# Side-chain replacements in a nanobody against a corrinoid adenosyltransferase

The target is a corrinoid adenosyltransferase from unclassified Chloroflexota.

Target sequence: MSAARRTSARVTTRTGDGGDTSLFSKDRVRKTDPRIDALGDLDEAQSAIGMARAMAPRSSLGRELLELQRGLYVAMSEVATPRLDLARLPQRIDAAALERLDRALEKARASVRVEGRFVIPGETRIAAAVDYARTVARRAERSVVACVDAGLVDADPLLPWLNRASDFLFVLARASERAPRPAKSATAKSQAKTRRAKR

Starting nanobody, numbered sequentially rather than by an antibody scheme: EVKLVESGGGLVQPGGSLRLSCAASGSISSFYVVGWYRQTPGKQRDLVADINRKGKIFYGDSVKGRFTISRDNTKNTVYLQMNSLKPEDTAVYYCYGYERDSGTYWGQGTQVTVSS

Here is the predicted structure of the unmutated complex.
Amino acid sequence: MSAARRTSARVTTRTGDGGDTSLFSKDRVRKTDPRIDALGDLDEAQSAIGMARAMAPRSSLGRELLELQRGLYVAMSEVATPRLDLARLPQRIDAAALERLDRALEKARASVRVEGRFVIPGETRIAAAVDYARTVARRAERSVVACVDAGLVDADPLLPWLNRASDFLFVLARASERAPRPAKSATAKSQAKTRRAKR
Amino acid sequence: EVKLVESGGGLVQPGGSLRLSCAASGSISSFYVVGWYRQTPGKQRDLVADINRKGKIFYGDSVKGRFTISRDNTKNTVYLQMNSLKPEDTAVYYCYGYERDSGTYWGQGTQVTVSS
Repeated sequence: MSAARRTSARVTTRTGDGGDTSLFSKDRVRKTDPRIDALGDLDEAQSAIGMARAMAPRSSLGRELLELQRGLYVAMSEVATPRLDLARLPQRIDAAALERLDRALEKARASVRVEGRFVIPGETRIAAAVDYARTVARRAERSVVACVDAGLVDADPLLPWLNRASDFLFVLARASERAPRPAKSATAKSQAKTRRAKR
Repeated sequence: EVKLVESGGGLVQPGGSLRLSCAASGSISSFYVVGWYRQTPGKQRDLVADINRKGKIFYGDSVKGRFTISRDNTKNTVYLQMNSLKPEDTAVYYCYGYERDSGTYWGQGTQVTVSS
């Protein structure tokens, strides 16, 4: 029988199996297992980003949001995996992932002037959704900190990555507040040129 | 702005011991975690051991029982006592720490070579 179904807060911190010293106190601790909370919060953050992405289909914003969702999926897999088994994961939040996110953040910051002004979310529907996802991601980060404090999760580079993810969402929200320029129809341009040429 | 400087590396025969020290230029008491990674050429850094702000300690499987990590917050220093060293322990050892506001700090690394 695989050990994949052992409760996360139980056995590995003491002797391996839920050989409990007190059923009452162990049951109450297990109900608040920080890994369960962190996985739920990360899943919620991924869903909140997905809601924002659905408002921006076929856009550079949508592609950046999808990339964050893929990173959050990797983060959830890592949080769910015992620290001694991390080497078996096909993918982790590693230094390269953090570096890619840092480059994306730097590029996005260059396109937006954020001068430390106080921002009230809600200028546009998309920016509001991205800002909401940011706040959910920040809460998920704190839930992962609780896992690190319990000795259950590697801190580096997962925590820096989560921190940068929320910073990136902030900048993406600001970038999304720029009004998209109206597109002129290529057909209308062709028709105008054709009419002018007949004259 | 914390700087981390490792010391104590060197050449040692199999079965020997070394004690690594990592001196921080500032307080490490607020760091979420401090610890040691190691890297052999062509490979990613491996977590050797860490100790978090709640005092929980983690050891990698290959070093458990042989290595002991400790921290002294009054001296802002992290130690790694390495006993029963094996040729497989040969690597560059990096001290690291993570703090939420300032991010991740890495030392420059110290070479440990276990060879007869």

All structures here are computed, and every statement about binding is a prediction from a modelled interface, not a measurement.

## CDR3 and the edge of CDR2

The first step is Y96->K + Y98->E. In the binder's CDR3, Y96 grazes target D156, while Y98 rests against target L159 and P160. The pair is predicted to impair binding severely, and no reliable complex emerges. Placing a carboxylate against nonpolar side chains is a plausible cost, although the two effects cannot be separated.

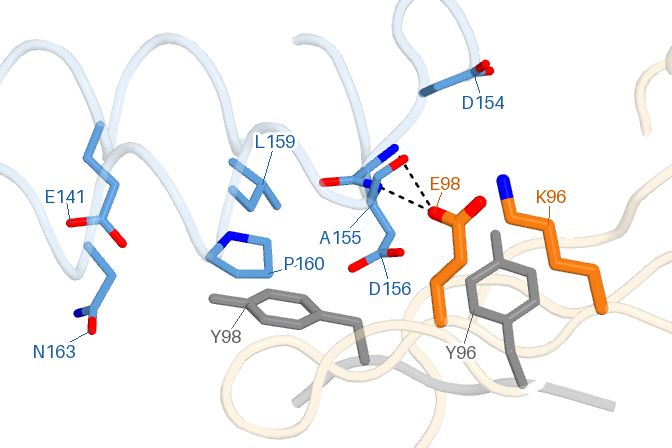
Y96->K + Y98->E near target D156, L159 and P160, with old side chains gray, new ones orange and target residues blue. Here and below, any dashes link polar atoms that lie close in one sampled model; only those that persist from model to model count as bonds in the text.

Again from the starting design, step 2 makes K56->D + T104->S. K56 lightly contacts target D149, A150 and G151, and T104 hydrogen-bonds to target D156. The variant ranks higher and becomes the incumbent. D56 only brushes target A150, and S104 target P160, but the binder shifts: its Q44 reaches target D94 and the A95 backbone, and its Y32 meets target D149 as its K54 leaves that residue. The gain may come from this repositioning.

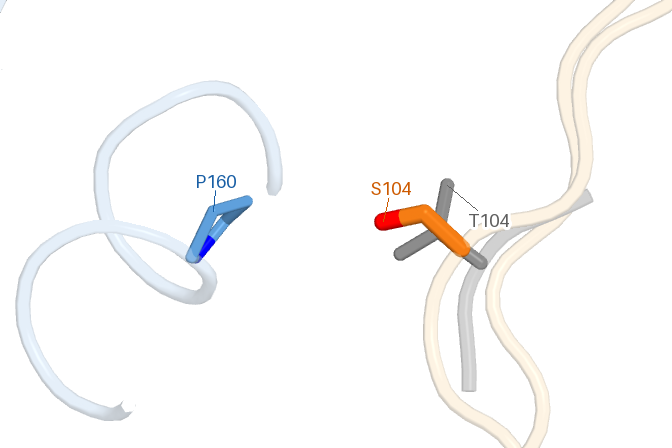
T104->S beside target P160, with the old binder laid onto the new pose.

## The helical face around target V145

Step 3, R100->Y, replaces an arginine that has no lasting target contact in the incumbent. Predicted affinity is lower, so arginine stays. The tyrosine lies against target R142 and V145, and these added contacts do not explain the decline.

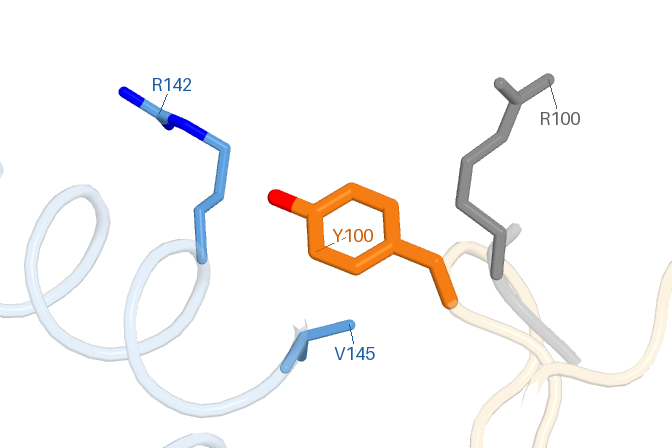
R100->Y beside target R142 and V145.

Step 4 combines Y32->F + R53->K + S104->Y. Y32 leans on target V145 and D149, R53 forms a salt bridge with that same aspartate, and S104 skims target P160. The variant comes out far behind in the prediction, with no credible placement on the target. A shorter cation might weaken the salt bridge, or a ring at 104 might crowd the interface, but no replacement is tested alone.

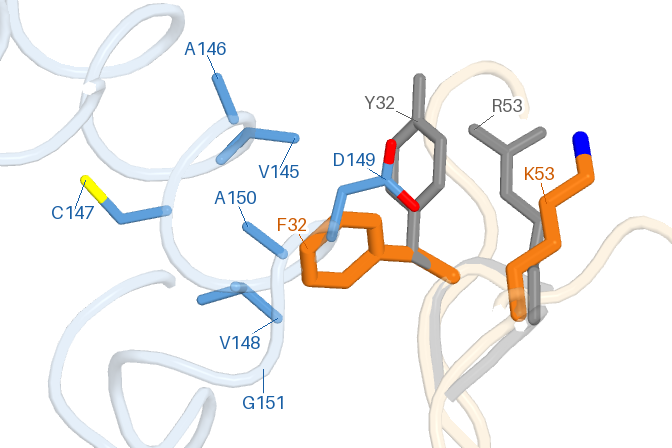
Y32->F + R53->K near target V145 and D149, with the variant laid onto the earlier design's pose.

Step 5 makes Y32->L + D56->K + R100->Y. Beforehand, Y32 contacts target V145 and D149, D56 just reaches target A150, and R100 lacks a stable partner. The combination is predicted to improve binding and is carried forward. In a shifted pose, L32 meets target V145 and Y100 covers target E141 and V145, while the restored K56 sits loosely by target D149 and A150. Binder K54, Y98 and S104 gain contacts as Y37 and Q44 lose some. Since tyrosine at 100 is unfavorable in step 3, its value may depend on the pose or on a smaller neighbor at 32.

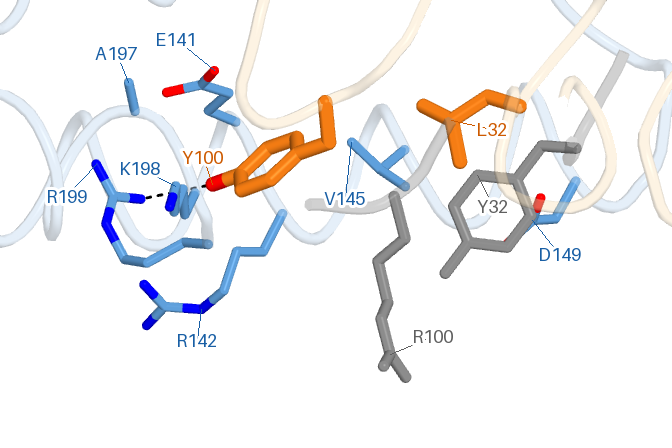
Y32->L + R100->Y near target E141, R142, V145 and D149.

In step 6, L32->G + F58->I + Y100->R, the original residues contact target V145 (L32), R83 and L84 (F58), and E141 and V145 (Y100). The result ranks far lower and cannot be placed with confidence. Each replacement removes a nonpolar side chain or an aromatic ring, so lost packing is a likely cause, though the share of each is unknown.

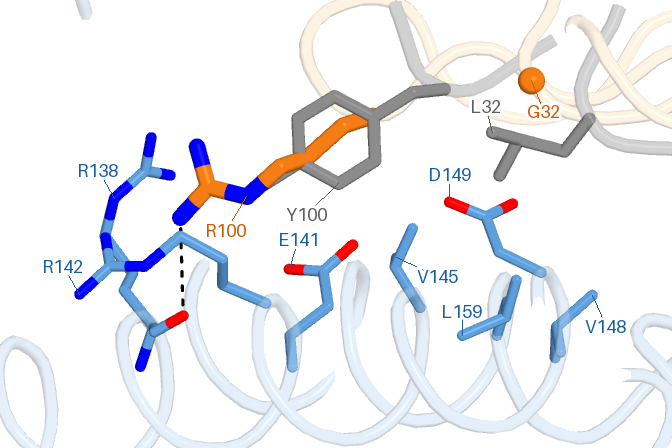
L32->G + Y100->R near target E141, R142, V145 and V148.

Step 7 is the single replacement L32->V, where leucine touches target V145. It is predicted to be helpful, giving a new incumbent. Although smaller, valine fits against target V145, V148 and D149. Binder Y37 hydrogen-bonds to the target D156 backbone and Q44 to target D94, while the contacts that K54, Y98 and S104 gain in step 5 lapse. A compact, β-branched side chain probably lets CDR1 settle more closely against the helix.

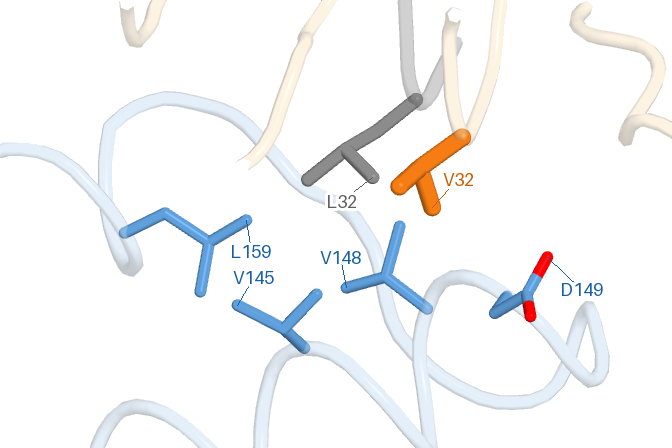
L32->V among target V145, V148, D149 and L159.

Step 8, V32->F, puts a ring in place of the valine that adjoins target V145, V148 and D149. The variant comes out behind in the prediction, and valine is retained. Phenylalanine keeps target V145 and D149 but misses V148, and binder K56 loses a hydrogen bond to the target A150 backbone. Shape appears to matter more here than the amount of hydrophobic surface.

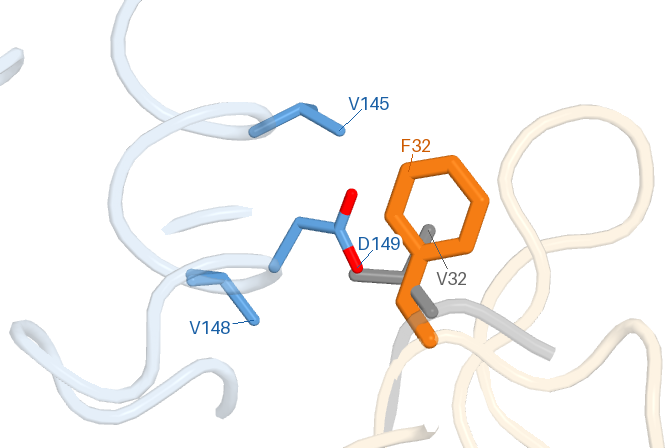
V32->F beside target V145, V148 and D149.

Step 9 makes Y100->R. In the incumbent, the tyrosine hydrogen-bonds to target R142 and lies across R142 and V145. The replacement is predicted to impair binding and is dropped. Arginine keeps only the contact with target V145, probably because a second cation is a poor partner for R142. The preference is the reverse of step 3, so tyrosine's advantage seems to depend on the surrounding design.

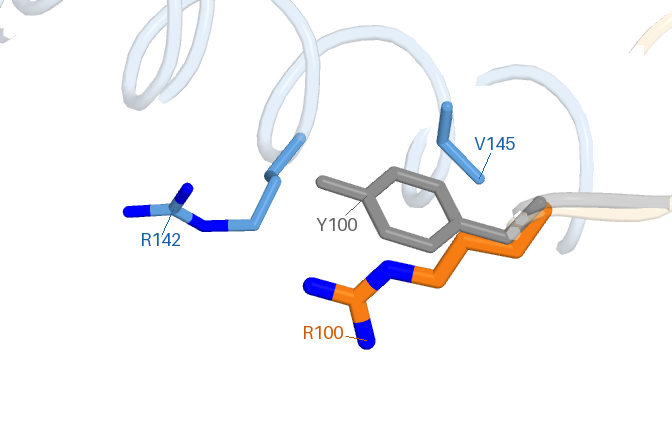
Y100->R beside target R142 and V145.

## The target's R83–L84 patch and A155–D156 loop

Step 10 introduces F58->P + S104->P. F58 sits against target R83 and L84, whereas S104 has only a glancing contact with target P160. Predicted affinity is much lower, and the model finds no dependable binding mode. Proline restricts the backbone and removes an amide hydrogen, so local distortion may add to the loss of the ring.

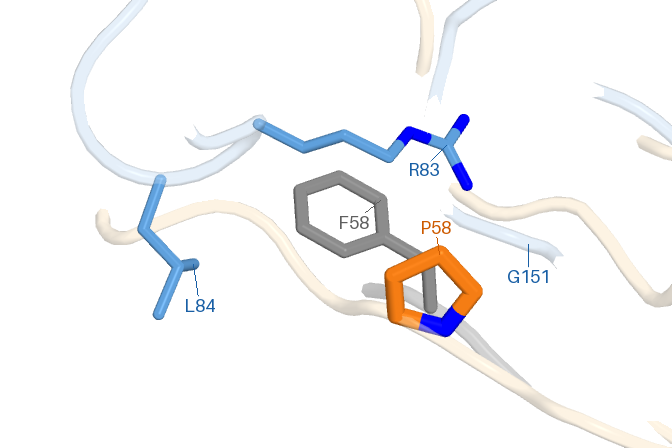
F58->P near target R83, L84 and G151.

Step 11, Y96->V, alters a tyrosine that now rests on target A155 and D156. This replacement alone is predicted to be very harmful, leaving the binder without a convincing pose. Valine is presumably too short to reach the target loop, and the ring may also support the base of CDR3.

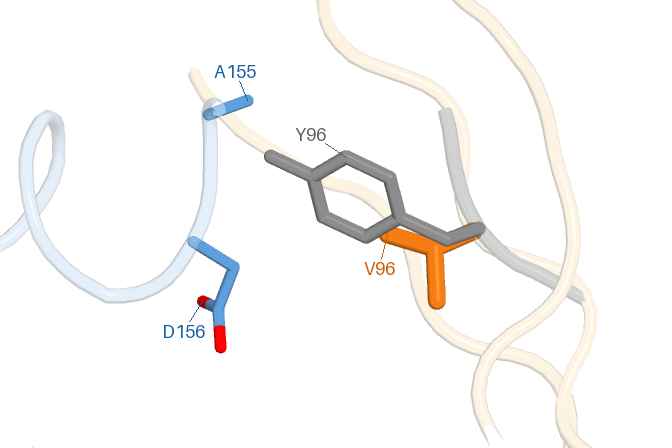
Y96->V near target A155 and D156, with the variant laid onto the earlier design's pose.

Step 12 applies F58->I + Y100->D to the rings that contact target R83 and L84, and target R142 and V145, respectively. The design ranks far below the incumbent, and its position on the target is uncertain. Aspartate could in principle pair with target R142, but any such attraction apparently fails to offset the removal of both rings.

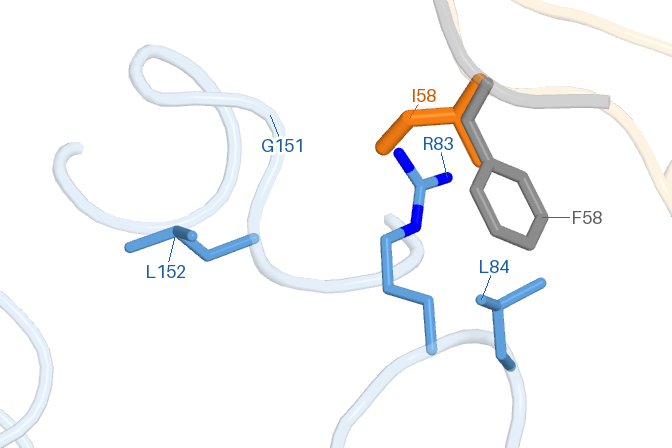
F58->I near target R83 and L84, with the variant laid onto the earlier design's pose.

Step 13, F58->L, changes only the residue facing target R83 and L84. Predicted affinity falls steeply, and no trustworthy complex results. Because leucine is also hydrophobic, this suggests a need for the broad, flat ring, which can lie along an arginine while touching the neighboring leucine.

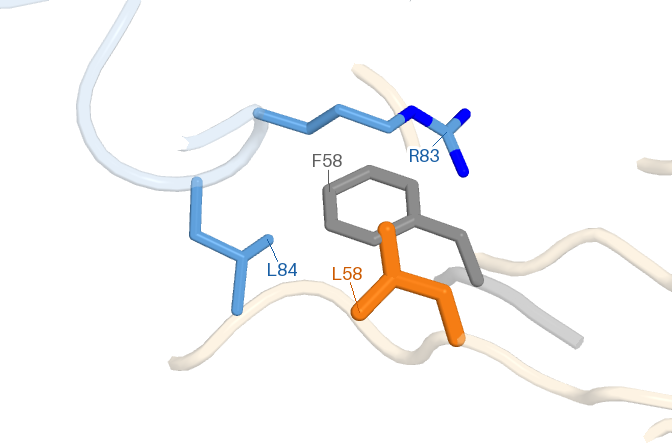
F58->L beside target R83 and L84.

## Target V148 and L159, and the CDR2 flank

Step 14 makes V33->I + K56->R + Y98->R. V33 contacts target V148, K56 hydrogen-bonds to the target A150 backbone, and Y98 lies against target V145 and L159. The variant comes out far behind in the prediction. R98 keeps target L159 and gains a salt bridge with D149, but I33 and R56 make only marginal contacts. Binder V32 also loses target V145 and V148, and Q44 its hydrogen bond to target D94. The new charge pair seems not to compensate for the disturbed nonpolar fit.

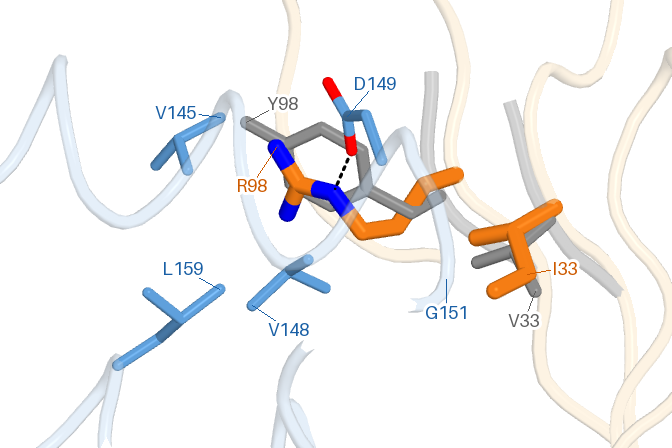
V33->I + Y98->R near target V145, V148, D149 and L159, with the old binder laid onto the new pose.

Step 15, F58->T + Y98->I, exchanges the ring on target R83 and L84 and the ring on target V145 and L159 for β-branched residues. Together they are predicted to impair binding greatly, with no well-defined pose. Given step 13, losing F58 could be sufficient, so the effect of isoleucine at 98 remains unknown.

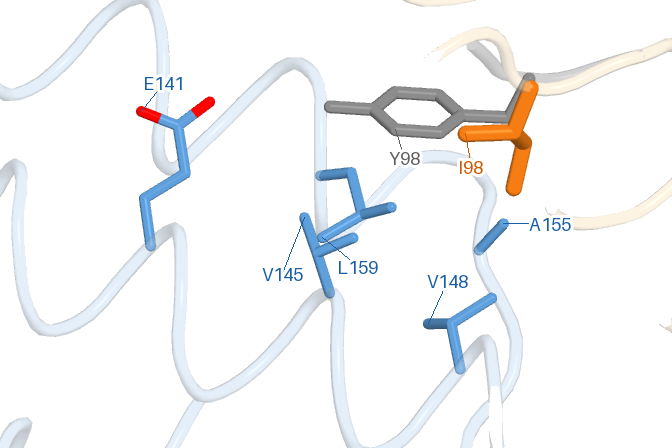
Y98->I near target V145, V148 and L159, with the variant laid onto the earlier design's pose.

Step 16 is F58->R + Y100->R, at the binder's contacts with target R83 and L84 and with target R142 and V145. It ranks much lower and yields no reliable arrangement of the chains. Each new arginine would face a target arginine, so repulsion may compound the lost aromatic packing.

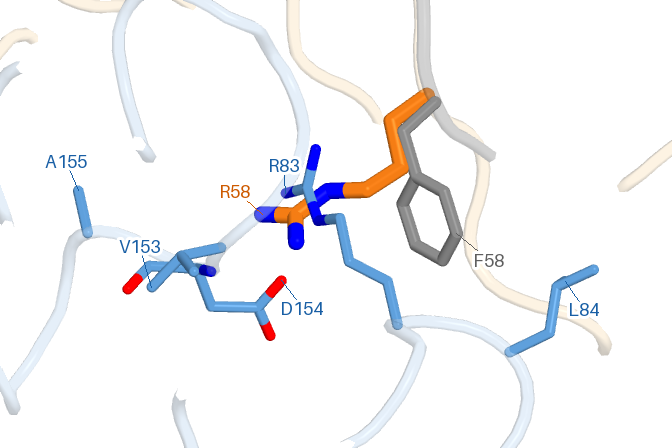
F58->R near target R83, L84 and D154, with the variant laid onto the earlier design's pose.

## The interface as a whole

The best design is the incumbent from step 7. It differs from the start by Y32->V + R100->Y + T104->S, and its predicted affinity is much higher, with a confidently modelled interface.

Final sequence: EVKLVESGGGLVQPGGSLRLSCAASGSISSFVVVGWYRQTPGKQRDLVADINRKGKIFYGDSVKGRFTISRDNTKNTVYLQMNSLKPEDTAVYYCYGYEYDSGSYWGQGTQVTVSS

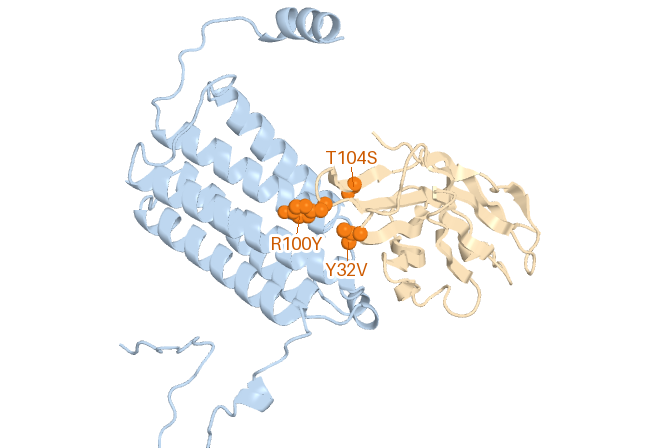
The final complex, with the target pale blue, the binder pale orange and side chains that differ from the start as orange spheres.

The predictions favor a compact hydrophobic residue at binder position 32, where valine fits target V145, V148 and D149 better than leucine or phenylalanine. Elsewhere they favor aromatic rings: F58 on target R83 and L84, Y96 on target A155 and D156, and, in the final context, Y100 on target R142 and V145. Y98 on target V145 and L159 also seems worth keeping, although it is never replaced alone.

Polar contacts surround these rings in the model. Binder D50 and R53 form salt bridges with target R83 and D149, respectively, while binder Y37, Q44, N52 and K56 hydrogen-bond to the target backbone. Their individual contributions, like that of S104, are not isolated. The predictions argue against bulk at 32, against trading the rings at 58 and 96 for aliphatic side chains, and against a positive charge facing target R142 once V32 is in place.